Side-chain replacements in a minibinder for an archaeal PadR regulator

The target was a PadR family transcriptional regulator from a Candidatus Bathyarchaeota archaeon.

Target sequence: MKKFHNVGVMDGLVRFSVLREIREKFCRSFLDLIIALTLLRSGPITGYRMLTLIYKNFGILVAPSVLYPMLHSMEEKKLIKREKIGKRSGAFYLTDDGRSWVIERLNALTRVLADLERKSRV

Starting binder: DFIRLVEYEMERIKGMSLGEQIEILEFLKEMVEEELEDDSLSPETRKRAEELLKRVDARIKEVEEELQ

A model of the two together, with the target as the first chain:
């Protein structure tokens, strides 16, 4: 970024509102990644606990109707599993494949962002 | 609290198609059942959650009857 842009207070305000926008778009586009990262740090956890942690960390409330289909999809892909607590359902945790999957995606995202930054410096 | 979240969602979805309502109600049921597995729930919260589960099941049945 060149020094010809606005001063620190304007930069701070822009970063604050832009950060919220980017977090929301990231959460929408990469919910599977966010779930996997949450499980890496905090699993095994229930779906409700997942919602609370995503809200705590990203400020975005994900509806159960959005979260649960993604959890089921990730379970079908064997990226996550349930640990049984009692008879019915349990907490979700990452499988070994899920851990490998999240590392691979973080590496790819890092490369995409680095490429975009490099190309914007002209 | 999860009980208030489920109650809010049950009301919000009433404008959706009946098929969508059933699908979402099944997810809400799953969430309540997961939370009921927590042995640390207070007796008061457990009772409220069990009553909520009955309401979710009843609502599923109502919507299924409207489809049929």
């Amino acid at each position: 970024m060149k020094k010809f842009h606005n001063v620190g207070v304007m930069d701070g305000l822009v970063r604050f509102s832009v950060l919220r926008e980017i977090r929301e778009k990231f959460c929408r586009s990469f919910l599977d990644l966010i779930i996997a990262l949450t499980l890496l740090r905090s699993g095994p956890i229930t779906g409700y606990r997942m919602l609370t942690l995503i809200y705590k960390n990203f400020g975005i409330l994900v509806a159960p109707s959005v979260l649960y289909p993604m959890l089921h999809s990730m379970e079908e892909k064997k990226l996550i599993k349930r640990e049984k607590i009692g008879k019915r359902s349990g907490a979700f945790y990452l499988t070994d494949d899920g851990r490998s999957w999240v590392i691979e995606r973080l590496n790819a995202l890092t490369r995409v962002l680095a490429d975009l930054e490099r190309k914007s410096r002209v | 609290d999860f009980i208030r979240l489920v109650e809010y969602e049950m009301e919000r979805i009433k404008g959706m198609s009946l098929g969508e309502q059933i699908e979402i109600l099944e997810f809400l049921k799953e969430m309540v059942e997961e939370e009921l597995e927590d042995d640390s729930l207070s007796p008061e919260t457990r009772k409220r959650a069990e009553e909520l589960l009955k309401r979710v099941d009843a609502r599923i049945k109502e919507v299924e009857e409207e489809l049929q």

All structures and outcomes below come from computational prediction, not measurement.

The first design made the binder replacements E9Y and E35L, and predicted affinity fell sharply. Glu9, in the first helix, had rested against target Pro64, while Glu35, in the second, had hydrogen-bonded to target Thr46. Leucine cannot make that side-chain bond, but the variant could not be placed reliably, leaving the cause open. The starting binder remained the current lead.

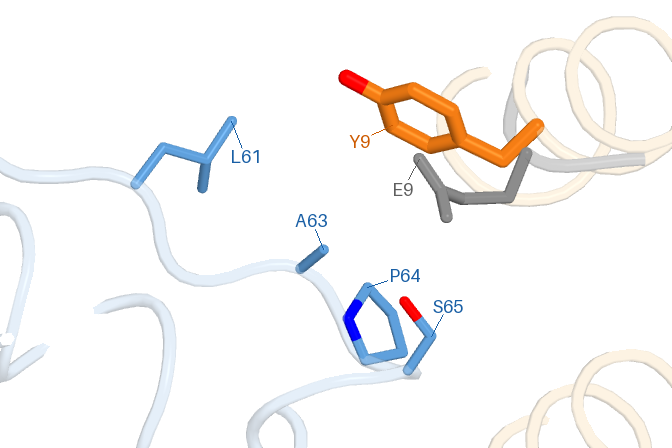
E9Y overlaid on the earlier pose near target Pro64 and Ser65, with the old side chain gray, the new one orange and target residues blue. Throughout, dashed lines are the polar contacts of just the one model drawn; the discussion ignores those that don't recur across predictions.

With L5I, E30D and E37D, predicted affinity fell. Binder Leu5 had touched target Tyr48 and Pro64, and Glu37 had only grazed the target. Glu30 had formed a salt bridge with target Arg82 and a hydrogen bond with His72. The shorter aspartate may have struggled to reach them, though no dependable pose showed this.

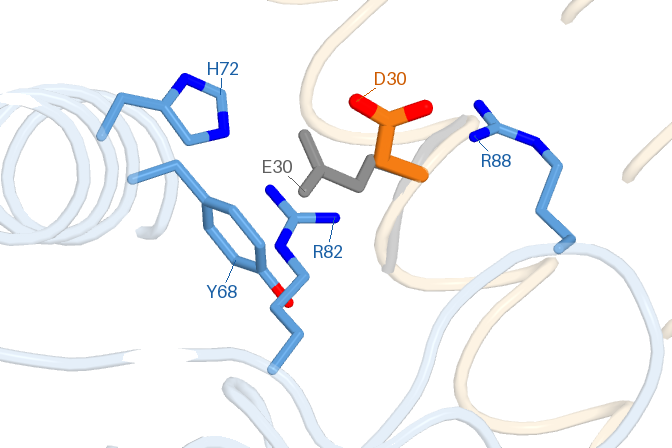
E30D overlaid on the earlier pose near target Tyr68, His72 and Arg82.

Predicted affinity dropped steeply with E9I and E30W. Both exchanged a binder acid for a hydrophobic group, one beside target Pro64 and the other against Tyr68. Tryptophan could not preserve the salt bridge to Arg82, but the binding mode was too uncertain to separate the two effects.

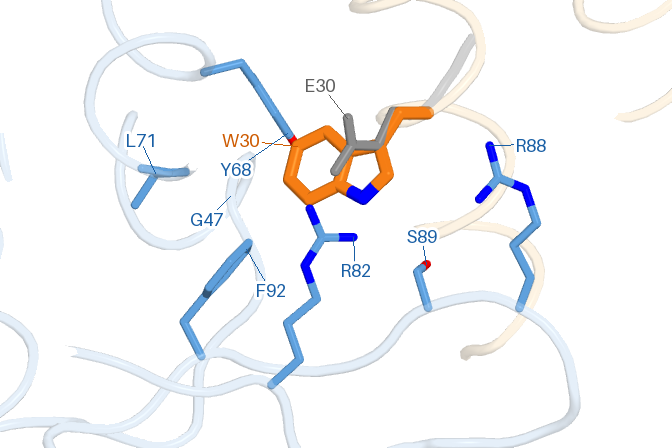
E30W overlaid on the earlier pose near target Tyr68, Leu71 and Arg82.

I24L, F27I and E34N, all in the binder's second helix, lowered predicted affinity. Ile24 had contacted target Ser65, Phe27 had lain against Tyr68, Pro69 and His72, and Glu34 had hydrogen-bonded to Tyr68 and the Gly47 backbone. Losing an aromatic face and shortening a polar arm were plausible costs, although the new contacts were unresolved.

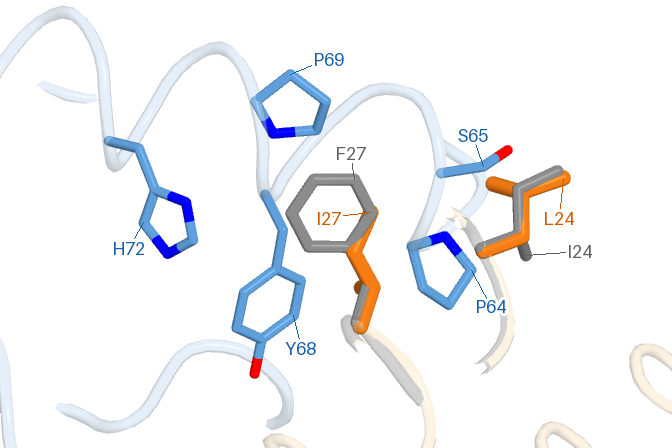
F27I and I24L overlaid on the earlier pose near target Ser65, Tyr68 and Pro69.

The combination L28I, E30L and E34I also brought a fall in predicted affinity, with no trustworthy placement. Binder Leu28 had leaned on target Pro64. The other two replacements removed carboxylates that had bonded to target Arg82, His72, Gly47 and Tyr68, suggesting that hydrocarbon was a poor substitute along this polar stretch.

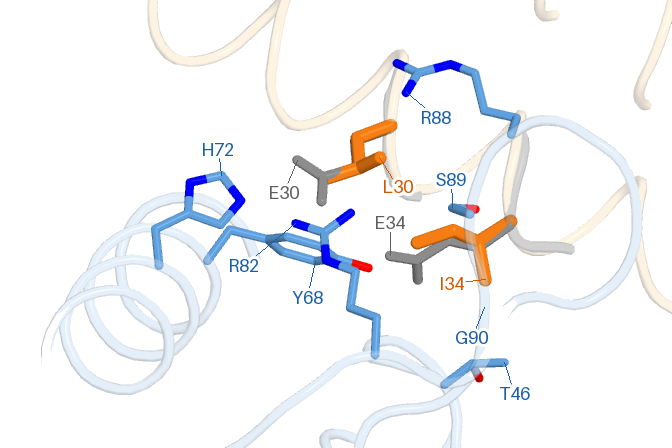
E34I and E30L overlaid on the earlier pose near target Thr46, Tyr68 and Arg82.

For E9R with F27Y, the fall in predicted affinity was large. Arginine reversed the binder's charge beside target Pro64, and tyrosine added a hydroxyl to the ring that had met target Tyr68 and Pro69. Either might have disturbed the fit, but the modelled complex was too doubtful to tell.

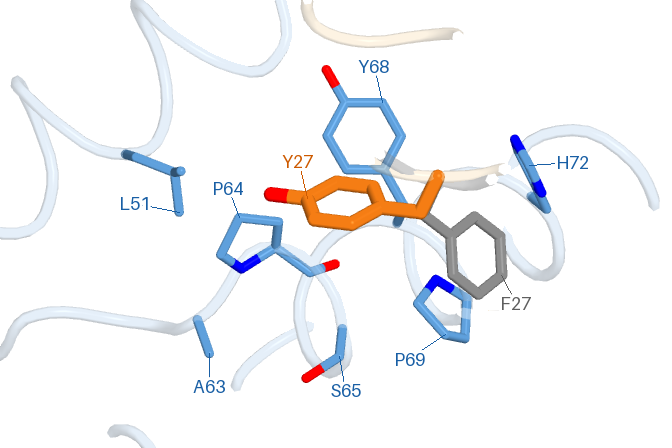
F27Y overlaid on the earlier pose near target Pro64, Tyr68 and Pro69.

D1N, E9M and I24S together cut predicted affinity heavily and left the binder's position uncertain. Its Asp1 had only brushed target Tyr48. Methionine removed the charge next to target Pro64, while serine gave up most of the side chain that had met Ser65.

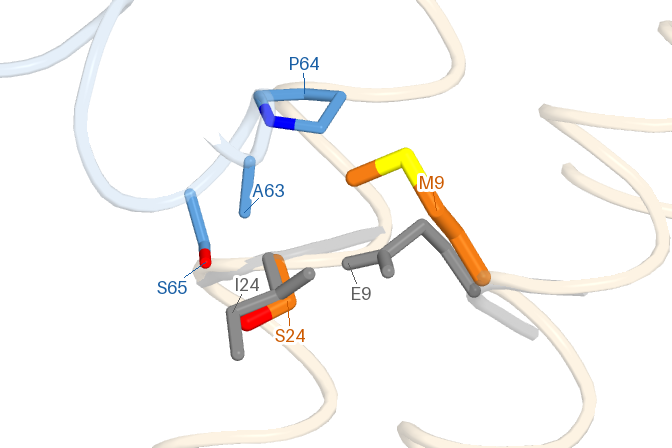
E9M and I24S overlaid on the earlier pose near target Pro64 and Ser65.

Predicted affinity declined with F2L, F27M and M31Q. Binder Phe2 had sat against target Tyr48, and Met31 had spanned Tyr48, Pro64 and Tyr68. Removing the rings at positions 2 and 27 and making position 31 polar may have weakened the hydrophobic contact, though no reliable structure emerged.

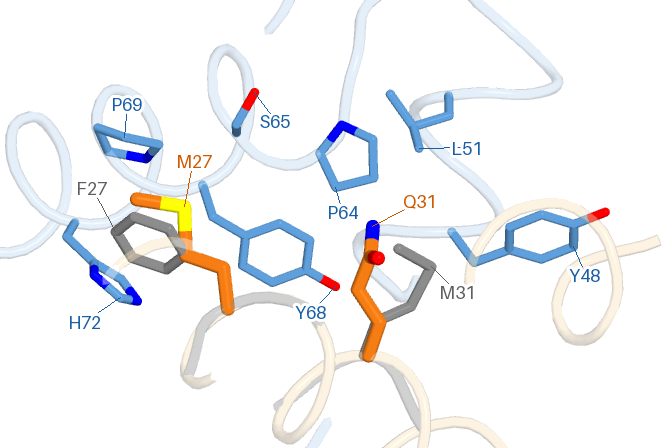
F27M and M31Q overlaid on the earlier pose near target Tyr48, Pro64 and Tyr68.

A design carrying F2M, E9V and R12Q lost much predicted affinity and lacked a credible pose. These first-helix positions had faced target Tyr48, Pro64 and, marginally, Ser65, respectively. Every large fall so far had involved losing the acid at binder position 9, though always alongside other replacements.

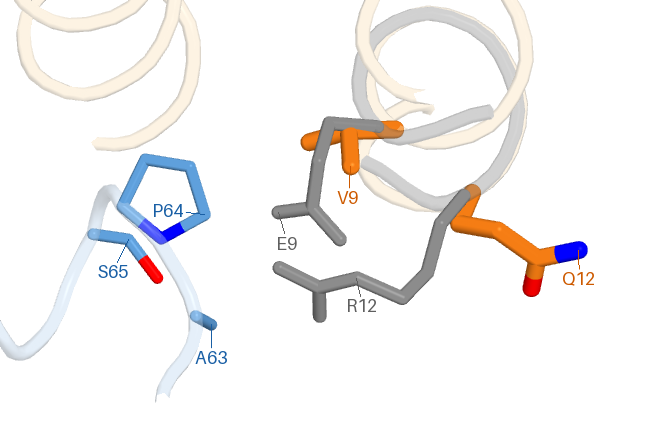
E9V and R12Q overlaid on the earlier pose near target Pro64 and Ser65.

R12H, E30P and E37Q left predicted affinity essentially unchanged. Binder His12 skimmed target Ser65 as arginine had, while Pro30 and Gln37 made no lasting contact. The Arg82 salt bridge was gone, but the binder sat differently, so this said little about its value in the original arrangement. The starting binder was still the current lead.

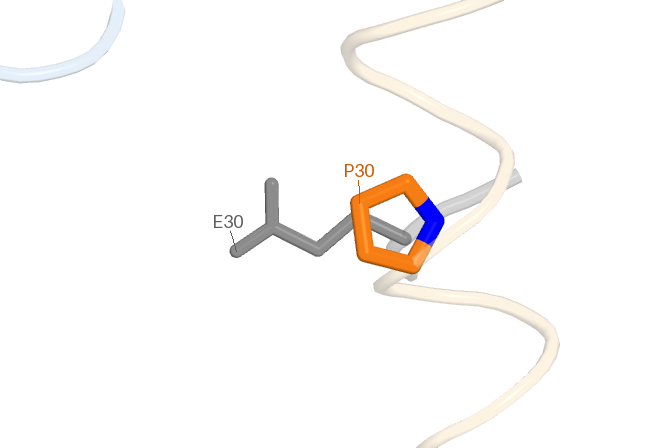
E30P with the old binder overlaid on the new pose, with no target residue close enough to be drawn.

With F2L, E9D and L28H, predicted affinity rose, and this design became the current lead. Where Glu9 had only touched target Pro64, Asp9 also hydrogen-bonded to the side chain and backbone of Ser65. A short carboxylate is well suited to such bonds near the start of a helix, and probably contributed. Binder Leu2 kept the contact with Tyr48 but lost a backbone hydrogen bond, and His28 stayed against Pro64. Elsewhere, binder Leu5, Phe27 and Met31 gained contacts with target Leu61, Leu67 and Leu51, respectively.

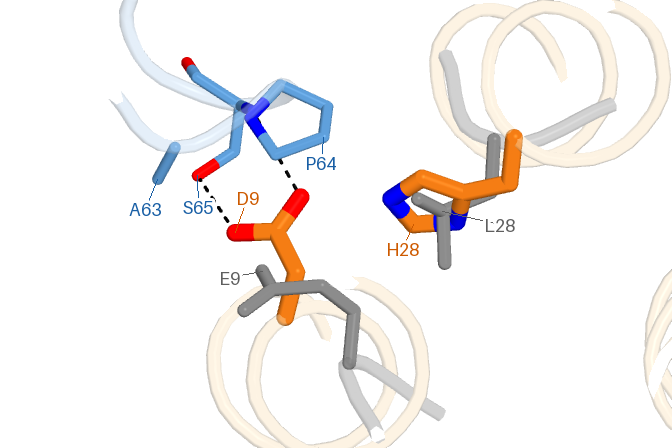
E9D and L28H beside target Ala63, Pro64 and Ser65.

E23P and D39E raised predicted affinity substantially and were carried forward. Binder Pro23 lay against target Tyr68, as Glu23 had, and loop position 39 had no persistent target contact before or after. The contacts did not explain the size of the gain. Proline's nonpolar ring might have suited the tyrosine face, or stiffened the early part of the second helix.

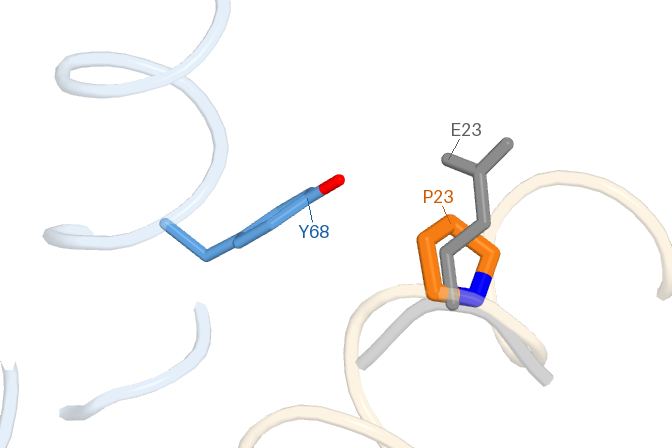
E23P beside target Tyr68.

Predicted affinity fell when L2F, I24V and E37Y were made in the current lead. Binder Phe2 still met target Tyr48, and the smaller Val24 still met Ser65. Tyr37 exchanged a salt bridge with target Arg88 for a hydrogen bond and surface contact. The lost charge pair or the trimmed side chain at 24 could have mattered, but neither was tested alone.

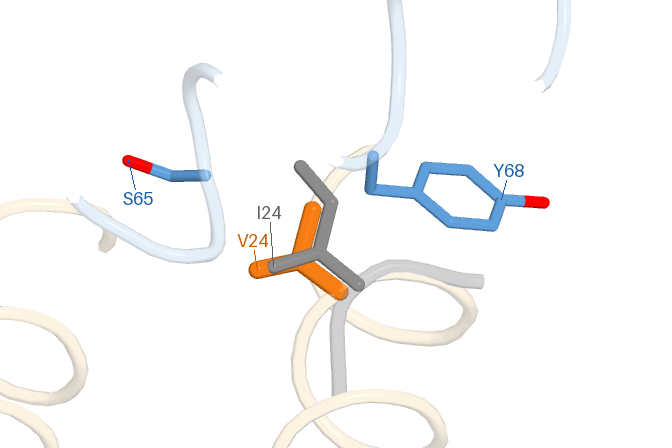
I24V beside target Ser65 and Tyr68.

L5M, D9W and F27M sent predicted affinity far down, and the binder could no longer be placed with confidence. Its Leu5 had contacted target Leu51, Leu61 and Pro64, and Phe27 had nestled among Gly47, Pro64, Leu67, Tyr68 and Leu71. Bulky tryptophan was unlikely to reproduce Asp9's bonds to Ser65, consistent with the earlier falls when this position lost its acid.

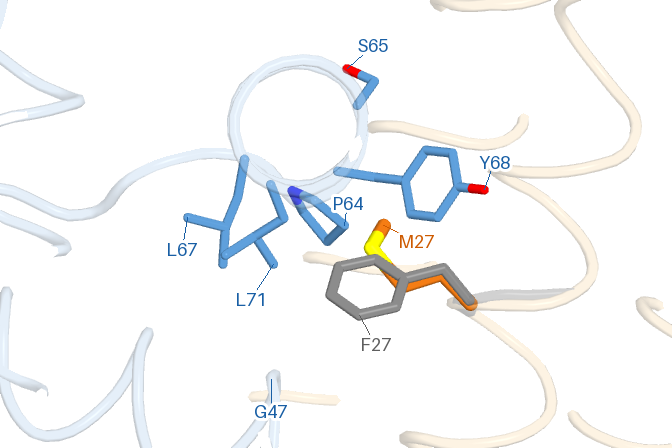
F27M overlaid on the earlier pose near target Pro64, Leu67, Tyr68 and Leu71.

Predicted affinity rose with L5I, Y8V and I22V, giving a new current lead. Binder Ile5 retained target Leu61 and Pro64 but lost Leu51, while positions 8 and 22 had no stable target contact in either design. These contacts offered no clear explanation. L5I had also appeared in a design that fared worse, so its own effect remained unknown.

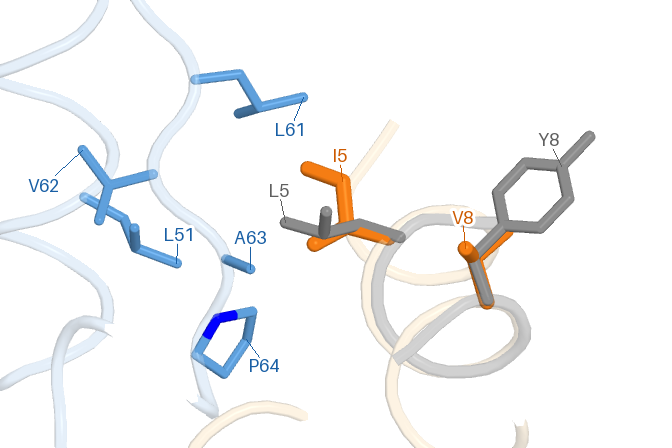
L5I and Y8V, shown with target Leu51, Leu61 and Pro64.

M16F and V63A made no appreciable difference to predicted affinity and were not kept. In a binder loop, Phe16 only grazed target Ser65, as methionine had. Position 63, in the third helix, stayed out of sustained contact.

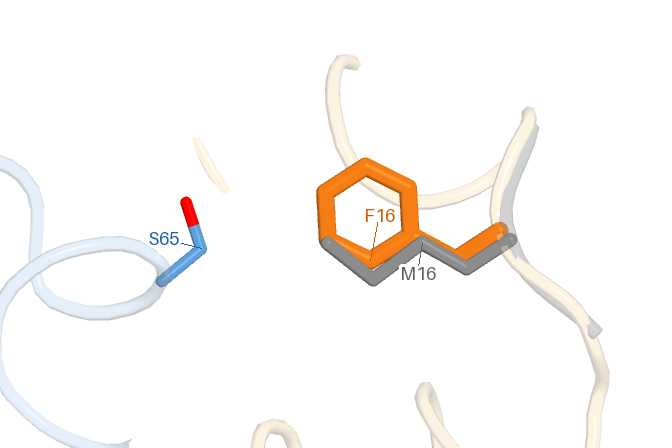
M16F near target Ser65.

The best design overall carried F2L, L5I, Y8V, E9D, I22V, E23P, L28H and D39E. Its predicted affinity was far above that of the starting binder, and its interface was modelled with confidence.

Final binder: DLIRIVEVDMERIKGMSLGEQVPILEFHKEMVEEELEDESLSPETRKRAEELLKRVDARIKEVEEELQ

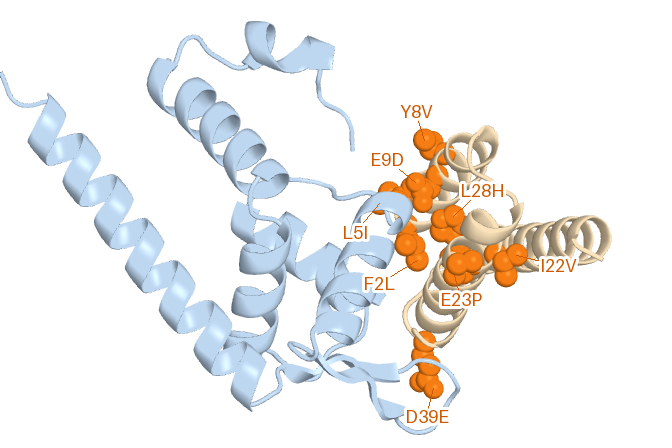
The final complex, with the target pale blue, the binder pale orange and side chains that differ from the start as orange spheres.

For this target, the predictions favor a largely hydrophobic centre with acidic edges. At the centre, binder Phe27 supplied an aromatic ring against target Pro64, Leu67, Tyr68 and Leu71, and Met31 a flexible nonpolar chain against Tyr48, Leu51 and Pro64. Around them, binder Leu2 met target Tyr48, Ile5 met Leu61, Pro23 met Tyr68, Ile24 met Ser65 and His28 met Pro64. At the edges, the predictions favor a short acid at position 9 to bond with target Ser65, and glutamates at 30, 34 and 35 to reach Arg82, Thr46 and Tyr48.

They argue against hydrophobic, aromatic or basic residues at position 9, and against replacing Phe27, trimming Ile24, making Met31 polar or giving up Glu34 or Glu35. Because every design combined replacements, these preferences are inferences from groups of changes.